# Side-chain changes in a minibinder against a cAMP-binding domain

The target is a cAMP-binding domain from Eubacteriales, of the kind found in CRP or in regulatory subunits of cAMP-dependent protein kinases.

Target sequence: MEIINYIDNIKISSLFKSFTKDDLINLFSKIPYEIKKYHKGDIILSEDDSCDTLNLILDGIIEIQKIDSSGKVLSIAEFKKGDIFGEMLIFSDKNTSPINVIAKNNTIVLHINKISVIKLCQSNSEFLLEFLRILSNKAMILNLKLKEVTLKTIRQKICEYILAQYEKQNSFEIKINMTKKDWADKIGVQRPSLSRELIKMKYDGIIDYDKDIIKIKDLELLKSFV

Starting binder sequence: SRARRRKMRRLARDADRYLRRFAEGMAEAIRVQEEGKTTGDPEAIFRKLKAASEKVWTNLVQAKDAIEELIEEAALYKAEN

Predicted structure:
Amino acid sequence: MEIINYIDNIKISSLFKSFTKDDLINLFSKIPYEIKKYHKGDIILSEDDSCDTLNLILDGIIEIQKIDSSGKVLSIAEFKKGDIFGEMLIFSDKNTSPINVIAKNNTIVLHINKISVIKLCQSNSEFLLEFLRILSNKAMILNLKLKEVTLKTIRQKICEYILAQYEKQNSFEIKINMTKKDWADKIGVQRPSLSRELIKMKYDGIIDYDKDIIKIKDLELLKSFV
Amino acid sequence: SRARRRKMRRLARDADRYLRRFAEGMAEAIRVQEEGKTTGDPEAIFRKLKAASEKVWTNLVQAKDAIEELIEEAALYKAEN
Repeated sequence: MEIINYIDNIKISSLFKSFTKDDLINLFSKIPYEIKKYHKGDIILSEDDSCDTLNLILDGIIEIQKIDSSGKVLSIAEFKKGDIFGEMLIFSDKNTSPINVIAKNNTIVLHINKISVIKLCQSNSEFLLEFLRILSNKAMILNLKLKEVTLKTIRQKICEYILAQYEKQNSFEIKINMTKKDWADKIGVQRPSLSRELIKMKYDGIIDYDKDIIKIKDLELLKSFV
Repeated sequence: SRARRRKMRRLARDADRYLRRFAEGMAEAIRVQEEGKTTGDPEAIFRKLKAASEKVWTNLVQAKDAIEELIEEAALYKAEN
């Protein structure tokens, strides 16, 4: 009965765009759900609380907040009707919220437990695919951050090449059958940068070198950079 | 420090592994949902989707946590050097 009043609001969400009005009425007659009303300043989800529901904003505005180490409230994002939250946590073994969710005005939220979400995925392939699309976008952002923070250093690139040649040549003395210019080009660095790093690695006791031969002085240290 | 650099490499490998497992879980969820269109055992499909969902969500959160910790360690490493 109550869900009928919110069908148009539910259909704003991309997760439910594939459902007809009659489909939603029939669906919510068969699964448990909760519609809760919140006032400005109400805490909808506290940091460290378990998040066991998919949460859809039917009306109003919420704010995602983090409290930093000095106690300062940091506003991270605002969400509005049609948006969801808690979606990254609902099925995770680690399902405690890393943030606070606060109502900024009179807000109405639909809460759907994880059993009901699984039943939705089971019965509607477009719901599953849309949910996965949302998570995939988050994973893409994470992958970009990972790539930015893990850009290989010149030393790492040199060590990877030397280790590969060690395994291929089966020798602690590695013959480099190319010029330093060609080697630098092969690993994607400037030749002066390659030369400077080789000198540093010699000073650090990792390698010794003479023209086209690299001697591995400390194999375990060499491996530690790969 | 040398210990910090080793920790950073471990976090990066973990994050990459978690993202791979996340992708595997997504493929599994899609396959299981499709299987359910032709099976007469909806309880078995429910359990399989639950398991796939847990794999998807858990690995995404673990990747996020590892990457956030890696970013923090990288900032500390830069301050040391």

None of these binders has been made or assayed; their structures and binding outcomes alike are computed predictions.

## Ala29→Glu

If Ala29→Glu is made, binding to the target is predicted to be far poorer. In the starting design, Ala29 lies on the binder's first helix and only grazes the target's Leu128. The mutant cannot be placed reliably on the target, so its contacts are unknown, but a longer, charged side chain plausibly suits this hydrophobic spot badly. The starting design remains the template, the best design so far, to which the next change is applied.

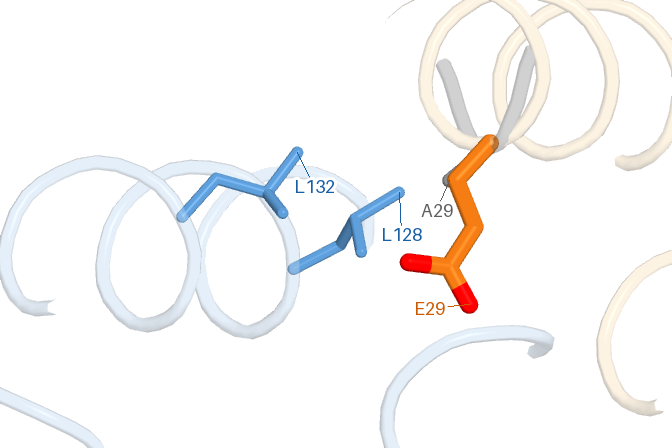
Ala29→Glu laid onto the template's pose, with the old side chain in gray, the new one in orange and target residues Leu128 and Leu132 in blue. Dashes in these pictures mark polar contacts in a single prediction; only those that persist from model to model count as bonds in the text.

## Ser53→Leu

The predicted effect of Ser53→Leu is to strengthen the interaction with the target. Ser53, on the binder's second helix, rests against target Phe91 alone, whereas leucine also reaches Ile118 and Cys121. Binder Leu49 gains contact with these two residues as well. Fuller coverage of this hydrophobic patch probably explains the improvement, even though binder Trp57 loses touch with target Ile90 and binder Lys50 comes close to the like charge of target Lys114. This mutant becomes the template.

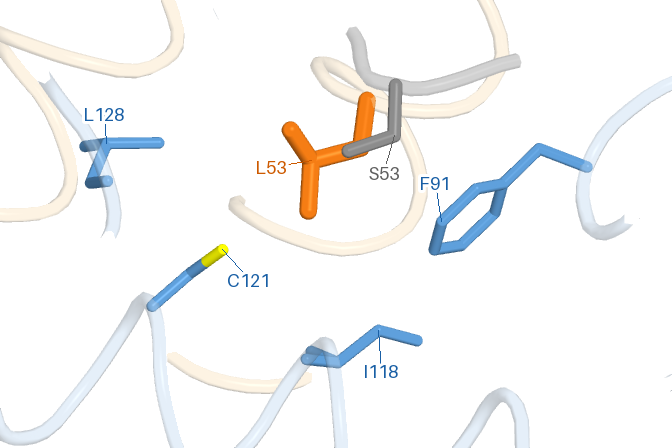
Ser53→Leu with target residues Phe91, Ile118, Cys121 and Leu128.

## Lys50→Glu

With Lys50→Glu, affinity for the target is expected to stay about where it is. On the binder's second helix, glutamate replaces the like-charge pairing with target Lys114 by a salt bridge and keeps the contact with target Ile118. The pairing looks more favorable, but the cost of drawing charged groups out of water may offset it. The template keeps Lys50.

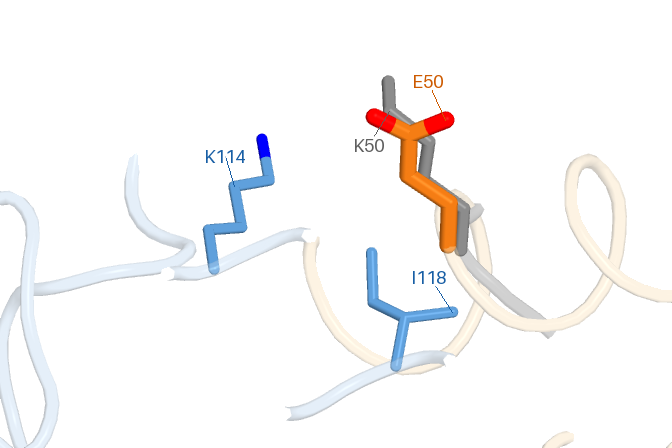
Lys50→Glu with target residues Lys114 and Ile118.

## Trp57→Tyr

For this binder, Trp57→Tyr is predicted to be roughly neutral. Trp57, on the second helix, hydrogen-bonds to the backbone of target Glu87 and lies against Met88, Phe91, Phe131 and Leu135.

Tyrosine bonds to the target backbone at Glu87, Met88 and Leu89, and touches those residues along with Phe91 and Ser92, but gives up Phe131 and Leu135. Binder Met26 also gains contact with target Ser136. The added loop contacts may simply balance the lost helix contacts, and the change is not retained.

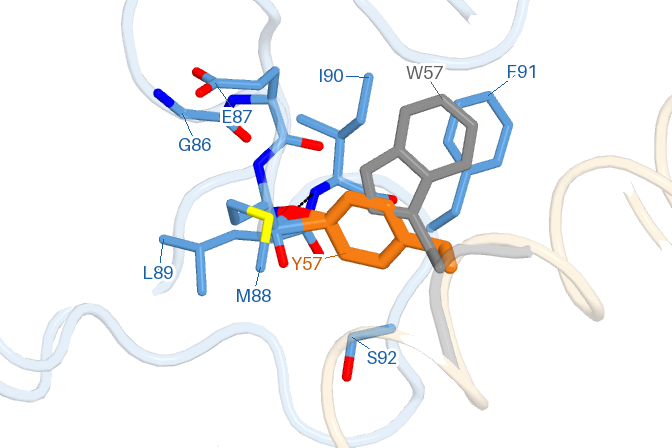
Trp57→Tyr beside the target segment from Gly86 to Ser92.

## Arg5→Phe

The Arg5→Phe mutant is modelled as about as good a binder as the template. Arg5, near the start of the binder's first helix, only brushes target Val226, while phenylalanine settles against target Thr153 and Lys157. These polar neighbors at the edge of the site may offer an aromatic ring little useful burial. Arg5 stays.

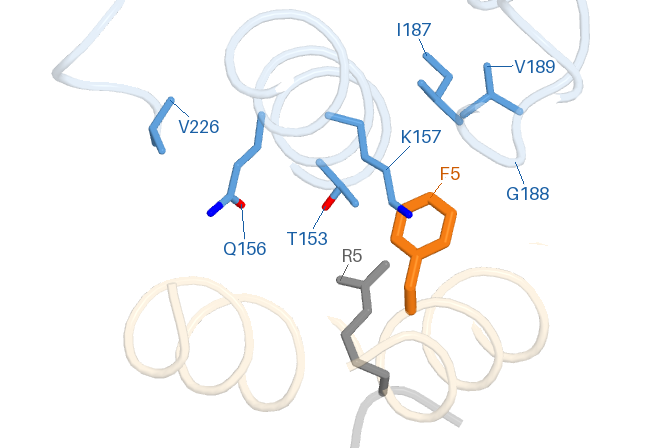
Arg5→Phe among target residues including Thr153, Lys157 and Val226.

## Leu19→Lys

Leu19→Lys is predicted to impair binding severely. From the binder's first helix, Leu19 packs against target Ala139 and Asn143. Lysine forms a hydrogen bond to Asn143 but loses both packing contacts. The likely reading is that this position needs a close nonpolar fit, for which a hydrogen bond from a flexible, charged side chain is a poor substitute. The template is unchanged.

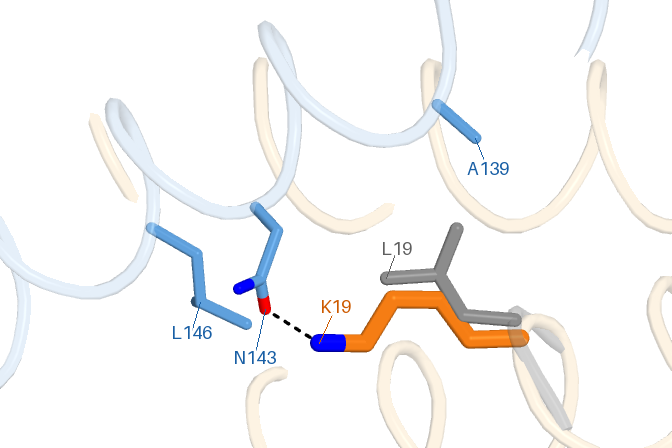
Leu19→Lys with target residues Ala139, Asn143 and Leu146.

## Ala15→Leu

If Ala15→Leu is introduced, binding is expected to be much poorer. Ala15, on the binder's first helix, sits against target Leu146. Leucine, despite its size, makes only marginal contact there, and binder Leu19, a turn away, loses its packing against target Asn143. This suggests a gap that accommodates a methyl group, with anything as large as leucine pushing the helices apart. Ala15 is kept.

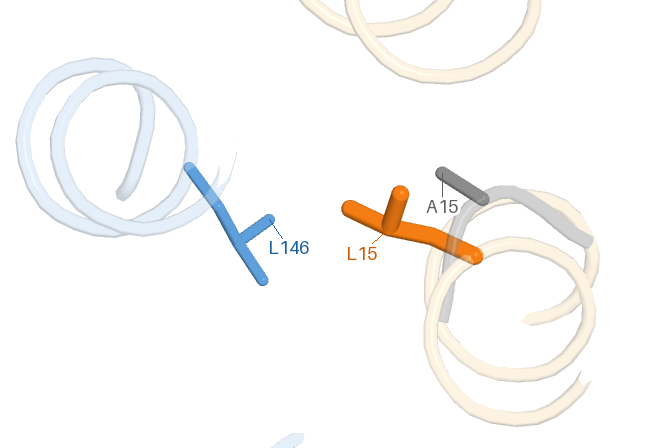
Ala15→Leu with target residue Leu146.

## Leu19→Ala

The computed effect of Leu19→Ala is to weaken the interaction greatly. Alanine loses the contacts that binder Leu19 makes with target Ala139 and Asn143 and forms no lasting ones of its own. A new contact between binder Ile71 and target Lys145 does not compensate. Since both alanine and lysine fare badly here, lost leucine packing is a better shared explanation than added charge. The template keeps Leu19.

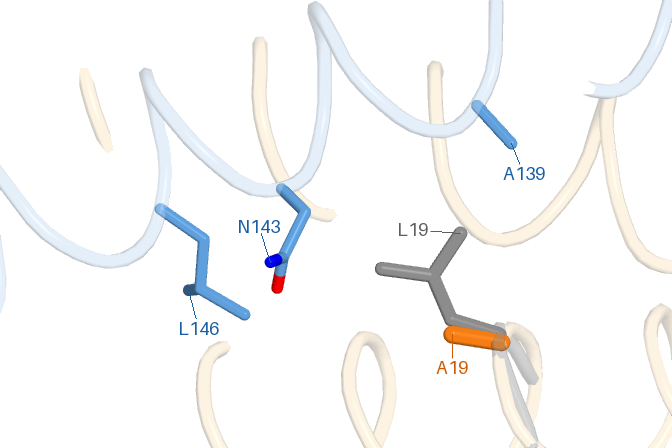
Leu19→Ala with target residues Ala139, Asn143 and Leu146.

## Arg9→Trp

With Arg9→Trp, predicted affinity hardly moves. Arg9, on the binder's first helix, has only a glancing contact with target Val226. Tryptophan lies against target Gly188 and Val189, and binder Met8 picks up target Thr153. As at position 5, extra contact near this end of the helix appears to be worth little, and the change is not carried forward.

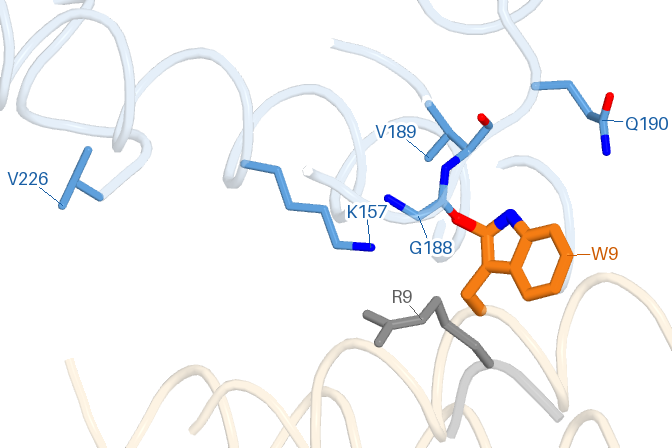
Arg9→Trp among target residues including Gly188, Val189 and Val226.

## Ile45→Thr

For this binder, Ile45→Thr is computed to be essentially neutral. Either side chain, early in the second helix, rests on target Gln122, and in the mutant binder Gln33 and Lys37 gain hydrogen bonds to target Ser125. Threonine, branched like isoleucine, seems adequate beside a polar partner, though the new bonds bring no evident net benefit. Ile45 remains.

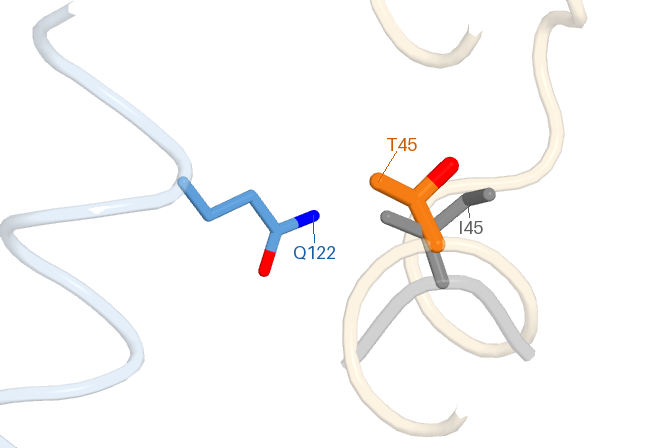
Ile45→Thr with target residue Gln122.

## Asp65→Glu

The Asp65→Glu mutant is predicted to bind about as well as the template. Asp65, on the binder's second helix, forms a salt bridge with target Lys94. The longer glutamate retains the charge but has no persistent partner on the target. The bridge therefore seems to contribute little, perhaps because water competes for both charges. The template keeps Asp65.

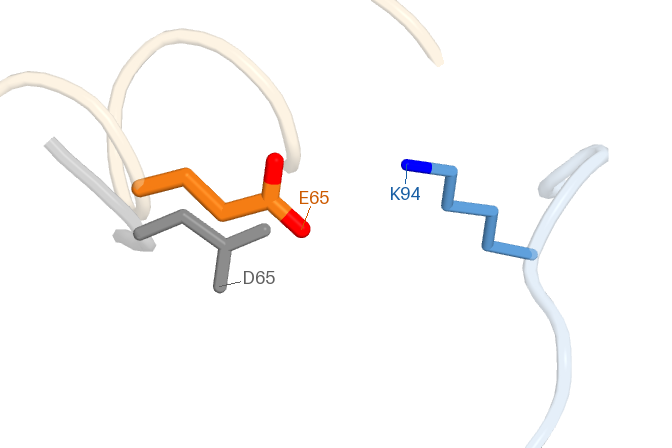
Asp65→Glu with target residue Lys94.

## Trp57→Gly

Trp57→Gly is predicted to improve binding. Removing this side chain from the binder's second helix sacrifices the hydrogen bond to the backbone of target Glu87 and the packing against Met88, Phe91, Phe131 and Leu135. Glycine merely skims target Met88, Phe91 and Ser92. Relative to the template, however, binder Thr58 gains packing against target Asp93 and a hydrogen bond to its backbone, and binder Lys64 gains contact with target Met88.

One possibility is that the helix seats better against this target loop without a bulky ring, whether tryptophan or tyrosine. The contacts do not fully explain the result, especially as glycine usually destabilizes helices. This mutant, which also carries Leu53, becomes the template.

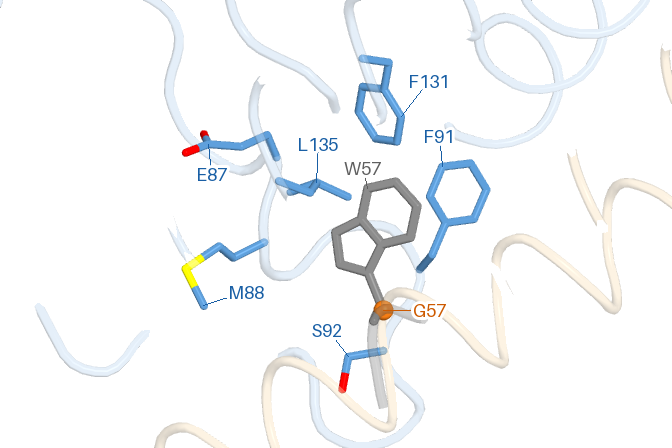
Trp57→Gly with target residues Glu87, Met88, Phe91, Ser92, Phe131 and Leu135.

## Gln33→Asn

If Gln33→Asn is made, binding is expected to be comparable. Gln33, on the binder's first helix, hydrogen-bonds to the backbone of target Gln122 and touches Gln122, Ser125 and Leu128. The shorter asparagine keeps only Leu128. Target Gln122 also loses contact with binder Ile45 and Leu49 while gaining Phe46, and binder Leu53 parts from target Ile118. The contacts do not show why these losses cost so little. Gln33 is retained.

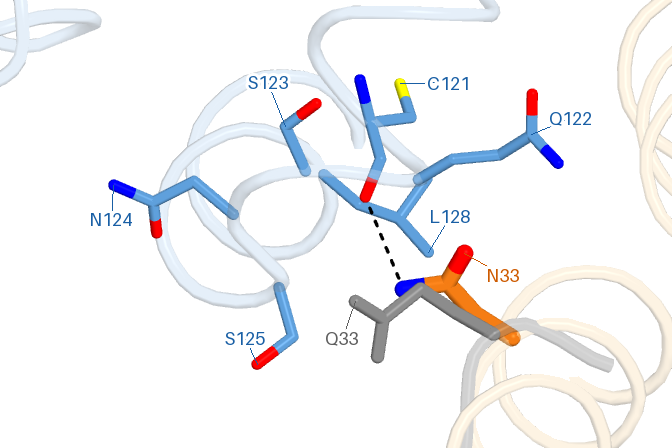
Gln33→Asn among target residues including Gln122, Ser125 and Leu128.

## Gln33→Val

Gln33→Val leaves the modelled interaction much as it is. Valine still touches target Ser125 and Leu128 but loses the hydrogen bond and packing with Gln122, while binder Leu53 loses target Ile118 and Cys121. Together with the asparagine mutant, this implies that the glutamine's hydrogen bond is dispensable. The template is unchanged.

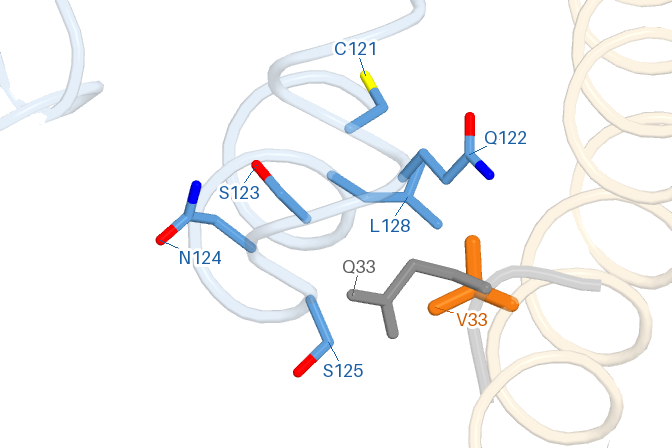
Gln33→Val among target residues including Gln122, Ser125 and Leu128.

## Lys7→Leu

With Lys7→Leu, affinity is predicted to stay about the same. Neither side chain at this site on the binder's first helix makes sustained contact with the target, which probably explains why exchanging a charge for a hydrophobic group matters so little. Lys7 is kept.

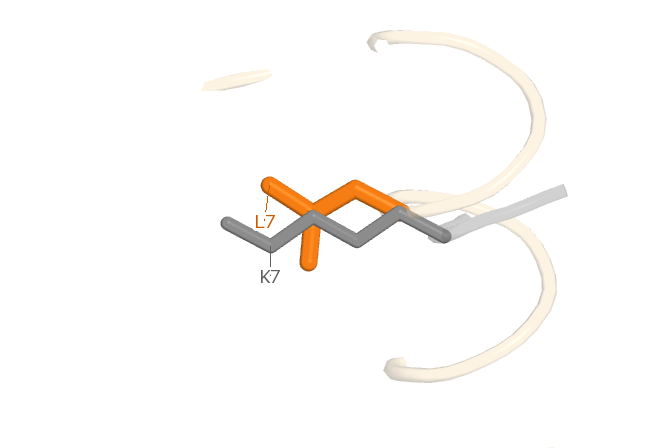
Lys7→Leu, with no target residue near enough to be drawn.

## Ser53→Leu + Trp57→Gly

The best design overall carries Ser53→Leu + Trp57→Gly. It is predicted to bind far better than the starting design, and its interface is modelled with confidence.

Final binder sequence: SRARRRKMRRLARDADRYLRRFAEGMAEAIRVQEEGKTTGDPEAIFRKLKAALEKVGTNLVQAKDAIEELIEEAALYKAEN

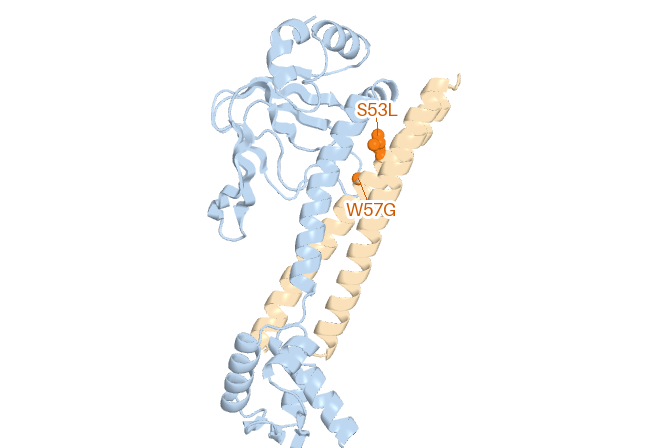
The whole final complex, with the target in pale blue, the binder in pale orange and Ser53→Leu + Trp57→Gly marked by orange spheres.

The predictions favor a binder that lays closely fitted nonpolar side chains along the target's helices. On the binder's first helix, the sensitive positions are 15, 19 and 29. They favor a small alanine against target Leu146, a leucine against Ala139 and Asn143, and a small, uncharged residue beside Leu128, respectively. Binder Phe22, Met26, Ile30, Phe46, Leu49, Leu60 and Ile67 extend the hydrophobic face, although no mutant tests them.

On the second helix, the predictions favor leucine at 53, reaching target Phe91, Ile118 and Cys121, and glycine over either aromatic residue tried at 57, facing the target loop around Met88. Binder positions 33 and 45 tolerate the smaller residues tried. Making a salt bridge at 50, losing one at 65, or adding hydrophobic groups at 5, 7 or 9 has little computed effect. The changes to avoid, on these predictions, are added bulk at 15, a shortened or charged side chain at 19, and a larger, charged one at 29.